# Mutational analysis of a minibinder against a methyltransferase DNA-binding domain

The target was a Planctomycetota protein annotated as containing the DNA-binding domain of a methylated-DNA-[protein]-cysteine S-methyltransferase. Its site comprised a helical surface, neighboring loops and a strand near the C-terminus.

Target sequence: MSTQRATLVAEILWELKRADRFATLTSIARRAGFSPGAQCRTILACMNTIQKEWPHLEWWRALHDDGVVEKKSVQAEAMERLGIELREDGAHLTVILDVARMMAWDTTMDGKAIKGKAAAVVEPLKTE

Starting binder, 84 residues: SYRVTMTFKEMGIEVTMIMNDKLEATYHITAVKDGKETTLDVEAKDFDPADLEHAGFNFDQQNRIDDMMDEAFELGKEAVRRQQ

The predicted pose of the binder on its target:
Amino acid sequence: MSTQRATLVAEILWELKRADRFATLTSIARRAGFSPGAQCRTILACMNTIQKEWPHLEWWRALHDDGVVEKKSVQAEAMERLGIELREDGAHLTVILDVARMMAWDTTMDGKAIKGKAAAVVEPLKTE
Amino acid sequence: SYRVTMTFKEMGIEVTMIMNDKLEATYHITAVKDGKETTLDVEAKDFDPADLEHAGFNFDQQNRIDDMMDEAFELGKEAVRRQQ
Repeated sequence: MSTQRATLVAEILWELKRADRFATLTSIARRAGFSPGAQCRTILACMNTIQKEWPHLEWWRALHDDGVVEKKSVQAEAMERLGIELREDGAHLTVILDVARMMAWDTTMDGKAIKGKAAAVVEPLKTE
Repeated sequence: SYRVTMTFKEMGIEVTMIMNDKLEATYHITAVKDGKETTLDVEAKDFDPADLEHAGFNFDQQNRIDDMMDEAFELGKEAVRRQQ
């Protein structure tokens, strides 16, 4: 069943489709109101859910922050159908997009988070 | 092995992580809000962020817990590295 995060990301993908634009994973997570997570873990989990539950949604408009696209992937095929240049860089492809094709959002959305830092205690455990 | 306990009192959240010398970790996560306790136990290798919603954490709790889990993991790695 889809989570609130995955539902928000799906709505943003619809926004990208209507605008015929692309966006990085980090910018999508921030527009949805959550951190992308370490190495984009959290946003990638959402994308995995979307690919399974909404396979016809144009999820390939979500780009890795470094532009990496896997060879022979659905995303690579979609980019090729659209005539978007993919540069071969060893084991992977890199997408070449004009900045004008990237979605531009006003990015002040994280200002509503509950402020403060978590306290941390690190202690060794006896393993005997 | 190391235990990292992270607490965010403003939301009643506690994340406890235990990490061994191979950097394998387990999490025990709790949040108390309005007298209700929500809990999740998960191994780091099996963790899917959706598990937080399925366990009953709300959107704001999930966002804070994600950051706490990431920081706990980094602190645990640093502790193991310094031990070795």

The binder's first strand paired with target residues A119 to L125, while its two helices lay against the region around target R5, F34 and R41. All structures and binding outcomes here are computer predictions, not measurements. Each variant was built on, and compared with, the best design so far, termed the incumbent. Mutations always refer to the binder.

## D67->Q

D67->Q left computed binding about the same, and the starting design remained the incumbent. Both side chains, on the second helix, only grazed target S35, so removing the charge made no new contact.

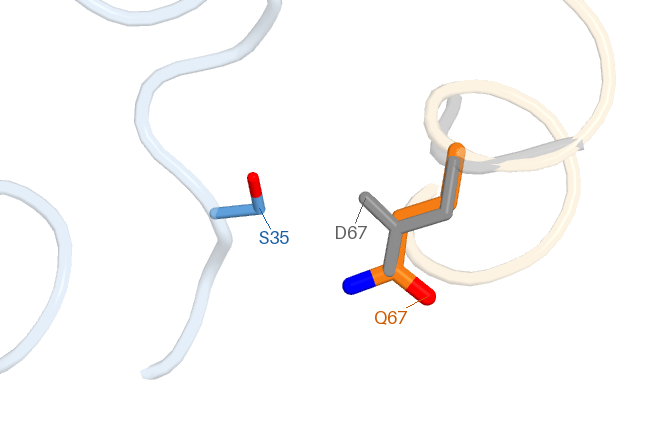
D67->Q beside target S35, with the old side chain gray, the new one orange and target residues blue. Each close-up shows one of several predicted models, with close polar atoms joined by dashes; only those that persist from model to model count as bonds in the text.

## Y2->V + E14->V + A50->F

Y2->V + E14->V + A50->F was predicted to bind worse. Tyrosine on the first strand had rested against target E123 and P124, which the shorter valine scarcely reached. Binder F50 gained packing with target T3, and position 14 stayed off the interface. Lost strand packing is a plausible but unisolated cause.

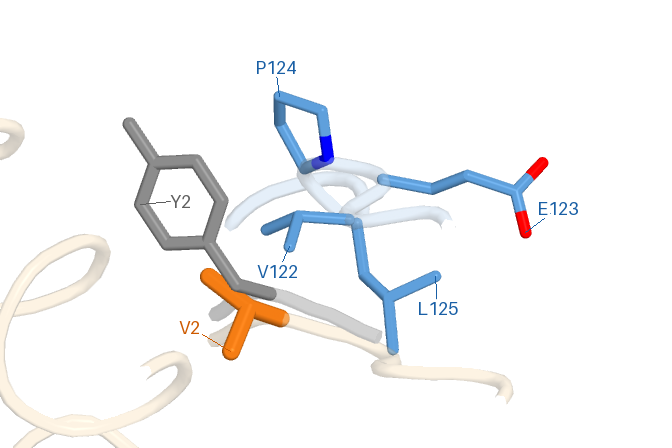
Y2->V with target V122 to L125.

## P49->Y

The calculation disfavored P49->Y. Proline in the first helix had contacted target T42 and A45. Tyrosine instead hydrogen-bonded to target T3 and T49 and lay against T3, R5, A45 and C46, while binder D66 lost its bond to target T42. The richer contacts did not explain the decline.

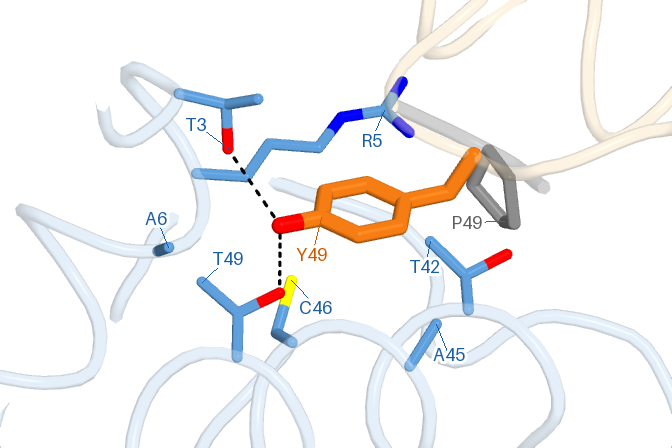
P49->Y among target T3, R5, T42, A45, C46 and T49.

## F8->Y + R64->Y + D67->Q

Computed binding went up with F8->Y + R64->Y + D67->Q, which became the incumbent. Binder Y8 kept only target K117 of phenylalanine's partners. On the second helix, Y64 traded arginine's backbone bonds to target I114 and G116 for packing against K112 and I114. Binder Q67 now contacted target S35 and I114 and bonded to the backbone of K112 and I114.

Binder N63 also shifted its bonds from target R5 and G33 to the backbone of S35 and K112. Since D67->Q alone had been neutral, the mutations may have cooperated to hold the target's K112 loop, but none could be credited individually.

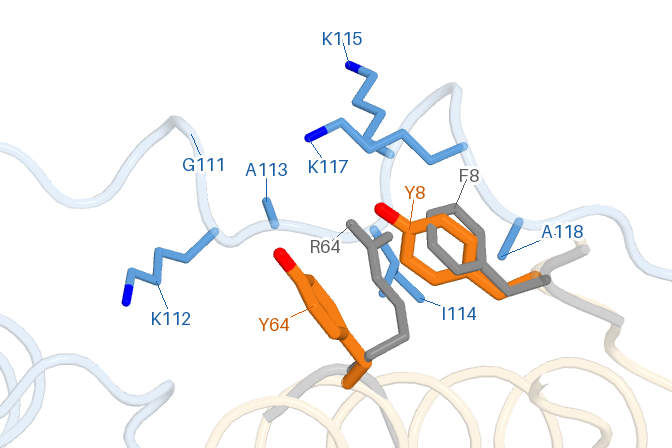
F8->Y and R64->Y along target G111 to A118.

## F59->I + D60->E + Q67->G

F59->I + D60->E + Q67->G was expected to be a far weaker binder, and no reliable complex emerged. Binder F59 had nestled among target Q4, R5, L8, G33 and F34, D60 had paired with target K112, and Q67 had held that residue's loop. Losing the ring or the amide could have contributed, as could placing flexible glycine in a helix.

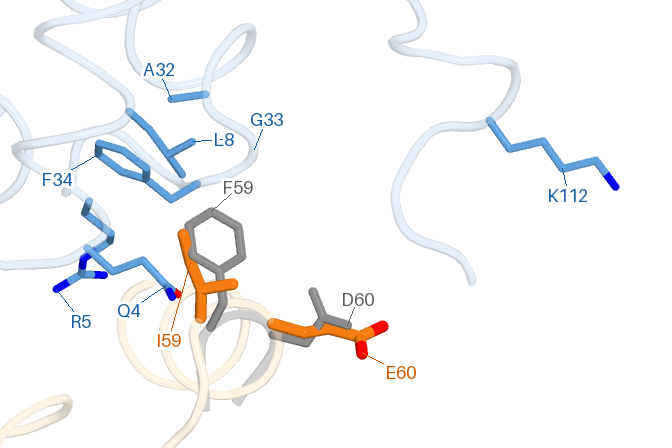
F59->I and D60->E near target R5, L8, F34 and K112.

## I18->Y

I18->Y made no appreciable difference to predicted binding and was not kept. Either side chain on the second strand lay against target L125, suggesting room for different bulky groups. Binder R3 lost its packing against target E123 without evident cost.

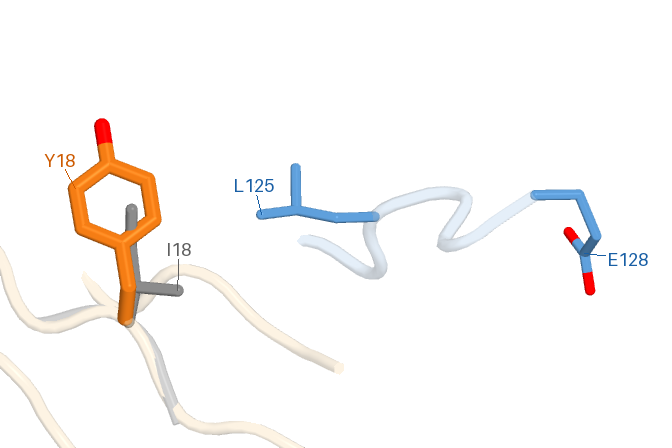
I18->Y near target L125 and E128.

## Q62->S + N63->L + Y64->F

The calculation strongly disfavored Q62->S + N63->L + Y64->F, which could not be placed with confidence. Binder Q62 had only brushed target R5, and Y64 had packed against target K112 and I114. Binder N63 had bridged the target backbone at S35 and K112, something leucine's side chain cannot do, although the other mutations may share responsibility.

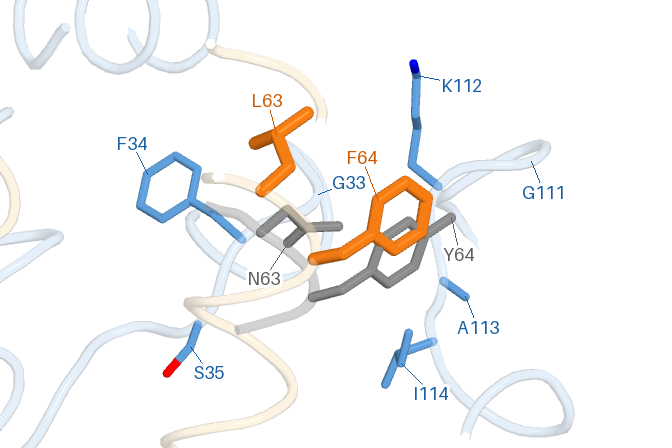
N63->L and Y64->F near target F34, S35, K112 and I114.

## A50->L + E53->L + F59->Q

Computed binding fell sharply with A50->L + E53->L + F59->Q, leaving the binding geometry uncertain. Binder A50 had been peripheral, but E53 had bonded to the backbone of target Q4. The variant removed both that carboxylate and the ring facing target L8 and F34, and their effects could not be separated.

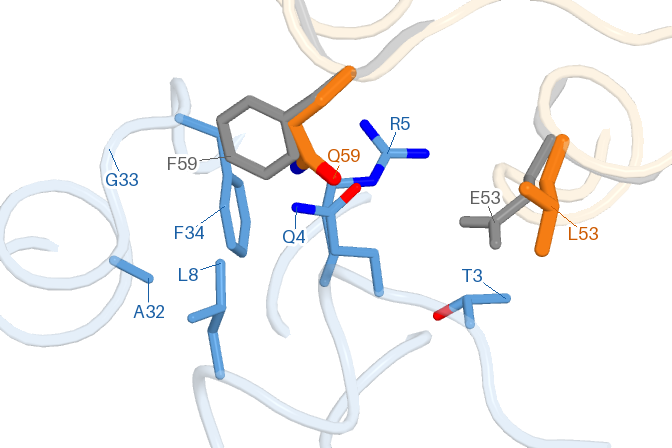
F59->Q and E53->L, with the variant laid onto the earlier pose, near target T3, Q4, L8 and F34.

## R3->A + P49->D + N63->I

R3->A + P49->D + N63->I was predicted to bind much worse. Binder A3 preserved strand pairing but lost the salt bridge to target E123. Binder D49 gained a bond to target T3 and gave up packing with T42. Binder I63 merely touched target K112, losing asparagine's backbone bonds and its contact with F34. The lost polar links may together have outweighed the new one.

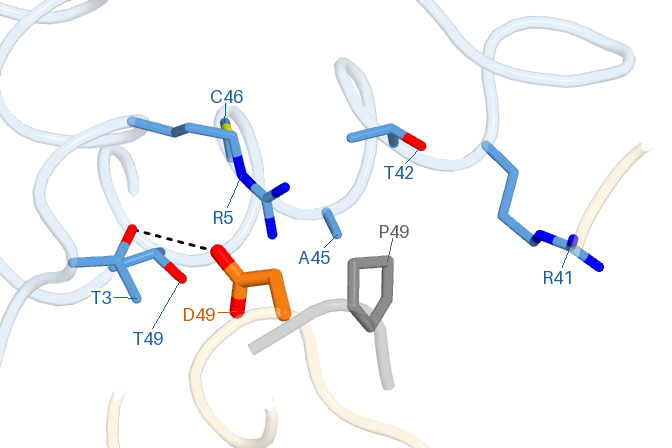
P49->D near target T3, R5, T42 and A45.

## D66->E

D66->E was predicted to destabilize the complex. Glutamate retained the salt bridges to target R5 and R41 and added contacts with T42, but the bond from the binder's backbone to R41 disappeared. The shorter aspartate may fit better between these arginines.

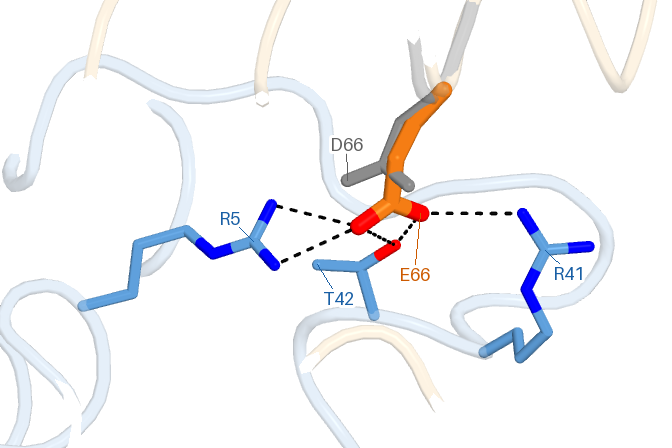
D66->E with target R5, R41 and T42.

## P49->Y

Applied to the incumbent carrying Y8, Y64 and Q67, P49->Y was predicted to bind better and was carried forward. Tyrosine again hydrogen-bonded to target T3 and T49 and packed against T3, R5, A45 and C46. It kept proline's backbone bond to target R5, while binder F47 lost its packing with target R41. Nearly the same contacts had accompanied a decline earlier, so the benefit apparently depended on the surrounding sequence.

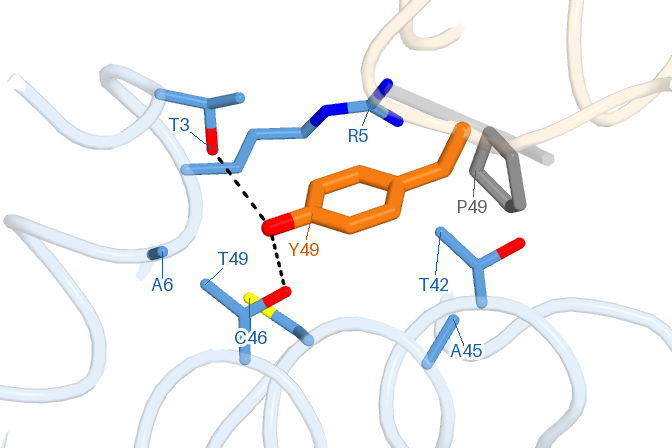
P49->Y with target T3, R5, A45, C46 and T49.

## F59->Y

F59->Y sharply lowered computed binding. The added hydroxyl reached the backbone of target A32, but the ring lost contact with G33 and F34. Other links also vanished, including the salt bridge from binder D66 to target R41. Accommodating a polar tip may have displaced a closely fitted ring.

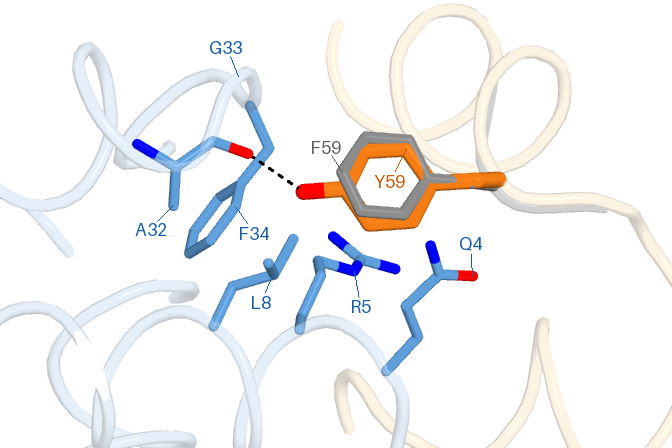
F59->Y among target L8, A32, G33 and F34.

## R3->Y + D60->W + N63->S

R3->Y + D60->W + N63->S was expected to be a much weaker binder and adopted a different pose. The mutations removed salt bridges to target E123 and K112, along with asparagine's loop bonds. Binder Y3 made no lasting contact, W60 met target A10, W54 and L57, and S63 met target W14 and H56. These contacts apparently did not replace the original interface.

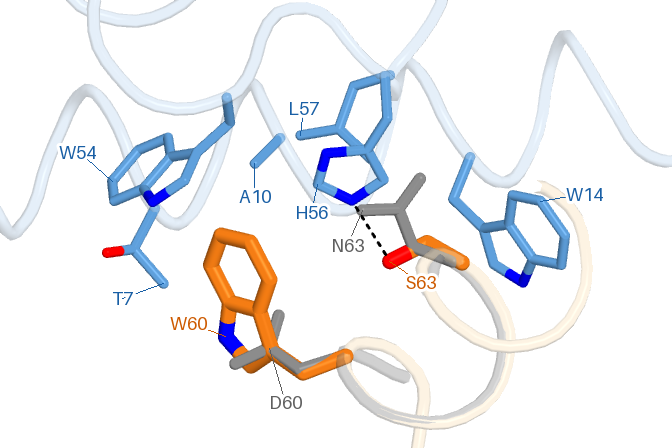
N63->S and D60->W, with the old binder laid onto the new pose, near target A10, W14, W54, H56 and L57.

## Y49->W

Y49->W was strongly disfavored by the calculation. Tryptophan kept tyrosine's packing partners and added target A6, but lost the hydrogen bonds to target T3 and T49. A larger ring apparently could not substitute for a well-placed hydroxyl.

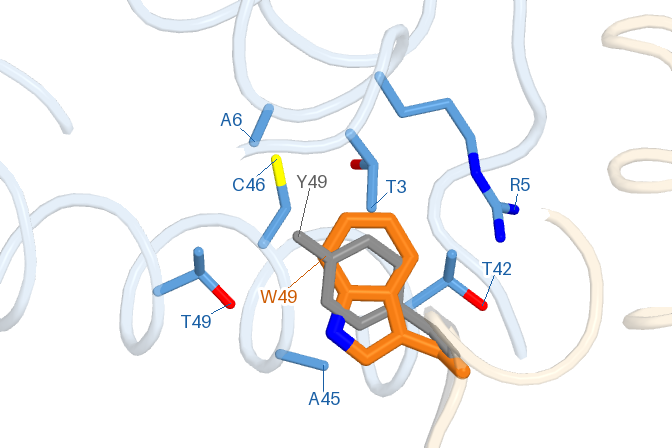
Y49->W among target T3, A6, A45 and T49.

## D70->W

D70->W was predicted to destabilize the complex severely, with no dependable pose. Aspartate on the second helix had bonded to the backbone of target A38 and formed a salt bridge with R41. A bulky, uncharged indole probably suited neither role.

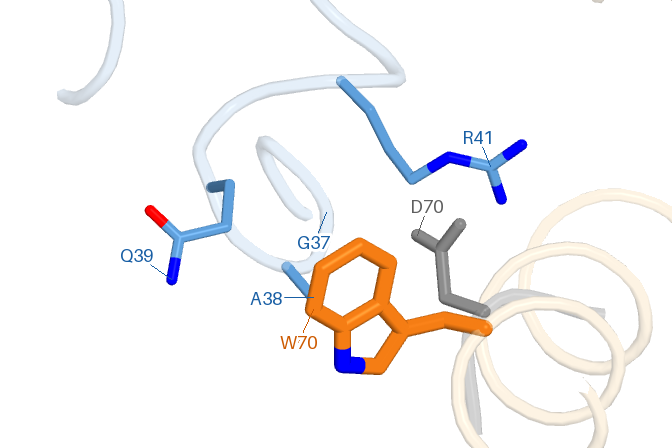
D70->W near target A38 and R41.

## Y2->F + R3->K + M68->V

Computed binding dropped steeply with Y2->F + R3->K + M68->V. Binder F2 and K3 preserved their predecessors' contacts with target P124, E123 and L125. Methionine had packed against target I114, whereas valine only skimmed A118, and binder Y8 shifted away from I114 too. Poorer coverage of that hydrophobic residue may have mattered, though the mutation was not tested alone.

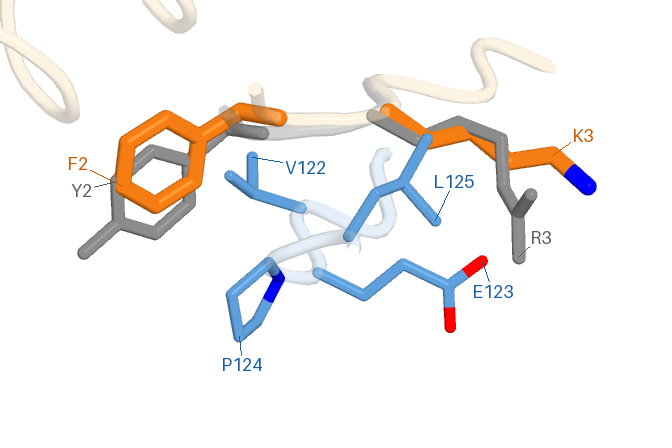
R3->K and Y2->F along target V122 to L125.

## Y64->D

Y64->D was predicted to bind worse. Aspartate still touched target I114 but lost tyrosine's packing against K112 and its bond to the backbone of G111. This loop seemed to prefer a long aromatic side chain to a short acid, despite the nearby lysine.

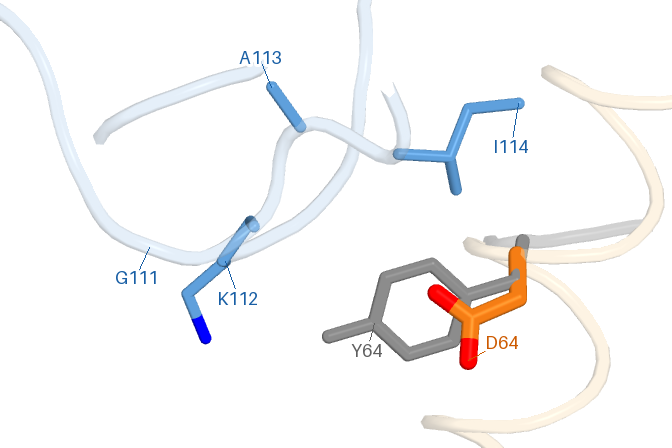
Y64->D beside target G111 to I114.

## F47->Y

The calculation favored F47->Y, which became the incumbent. Both rings, in a binder loop, only grazed target R41, and binder D66 lost a bond to target T42. The contacts offered no explanation for the gain.

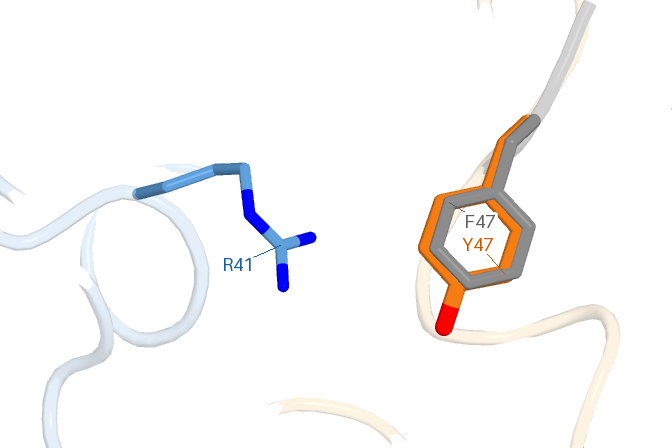
F47->Y beside target R41.

## The resulting design

The best design carried F8->Y + F47->Y + P49->Y + R64->Y + D67->Q. It was predicted to bind far better than the starting design, with a confidently modelled interface.

Final sequence: SYRVTMTYKEMGIEVTMIMNDKLEATYHITAVKDGKETTLDVEAKDYDYADLEHAGFNFDQQNYIDQMMDEAFELGKEAVRRQQ

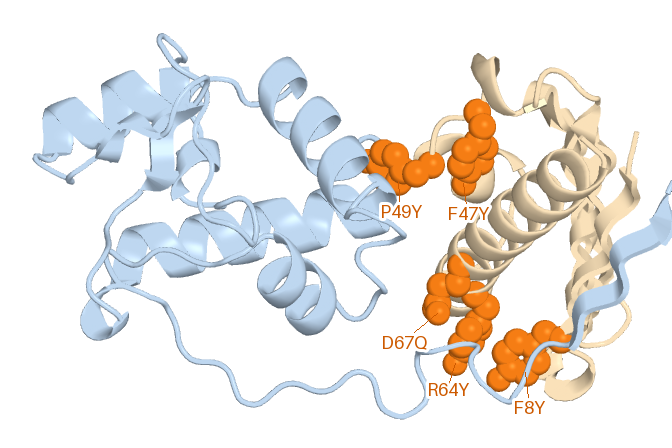
The final complex, with the target pale blue, the binder pale orange and mutated side chains as orange spheres.

## What the target asks of a binder

The predictions favored a binder strand paired with target A119 to L125, together with helices presenting precisely sized side chains. Single mutations gave the clearest guidance. Binder position 59 preferred phenylalanine, packed against target L8 and F34, and positions 66 and 70 preferred aspartate, facing the target's arginines. Tyrosine was favored at 64 against the target's K112 loop, at 47 for unclear reasons, and at 49 between target T3 and T49, though only after the mutations at 8, 64 and 67.

Combined mutations suggested, less firmly, keeping binder N63 and Q67 for bonds to the target backbone, M68 against target I114, and a positive charge at position 3 opposite target E123. The calculation disfavored a hydroxyl on the ring at 59, tryptophan at 49 or 70, a longer acid at 66 and aspartate at 64. Additional contacts alone did not ensure better predicted binding.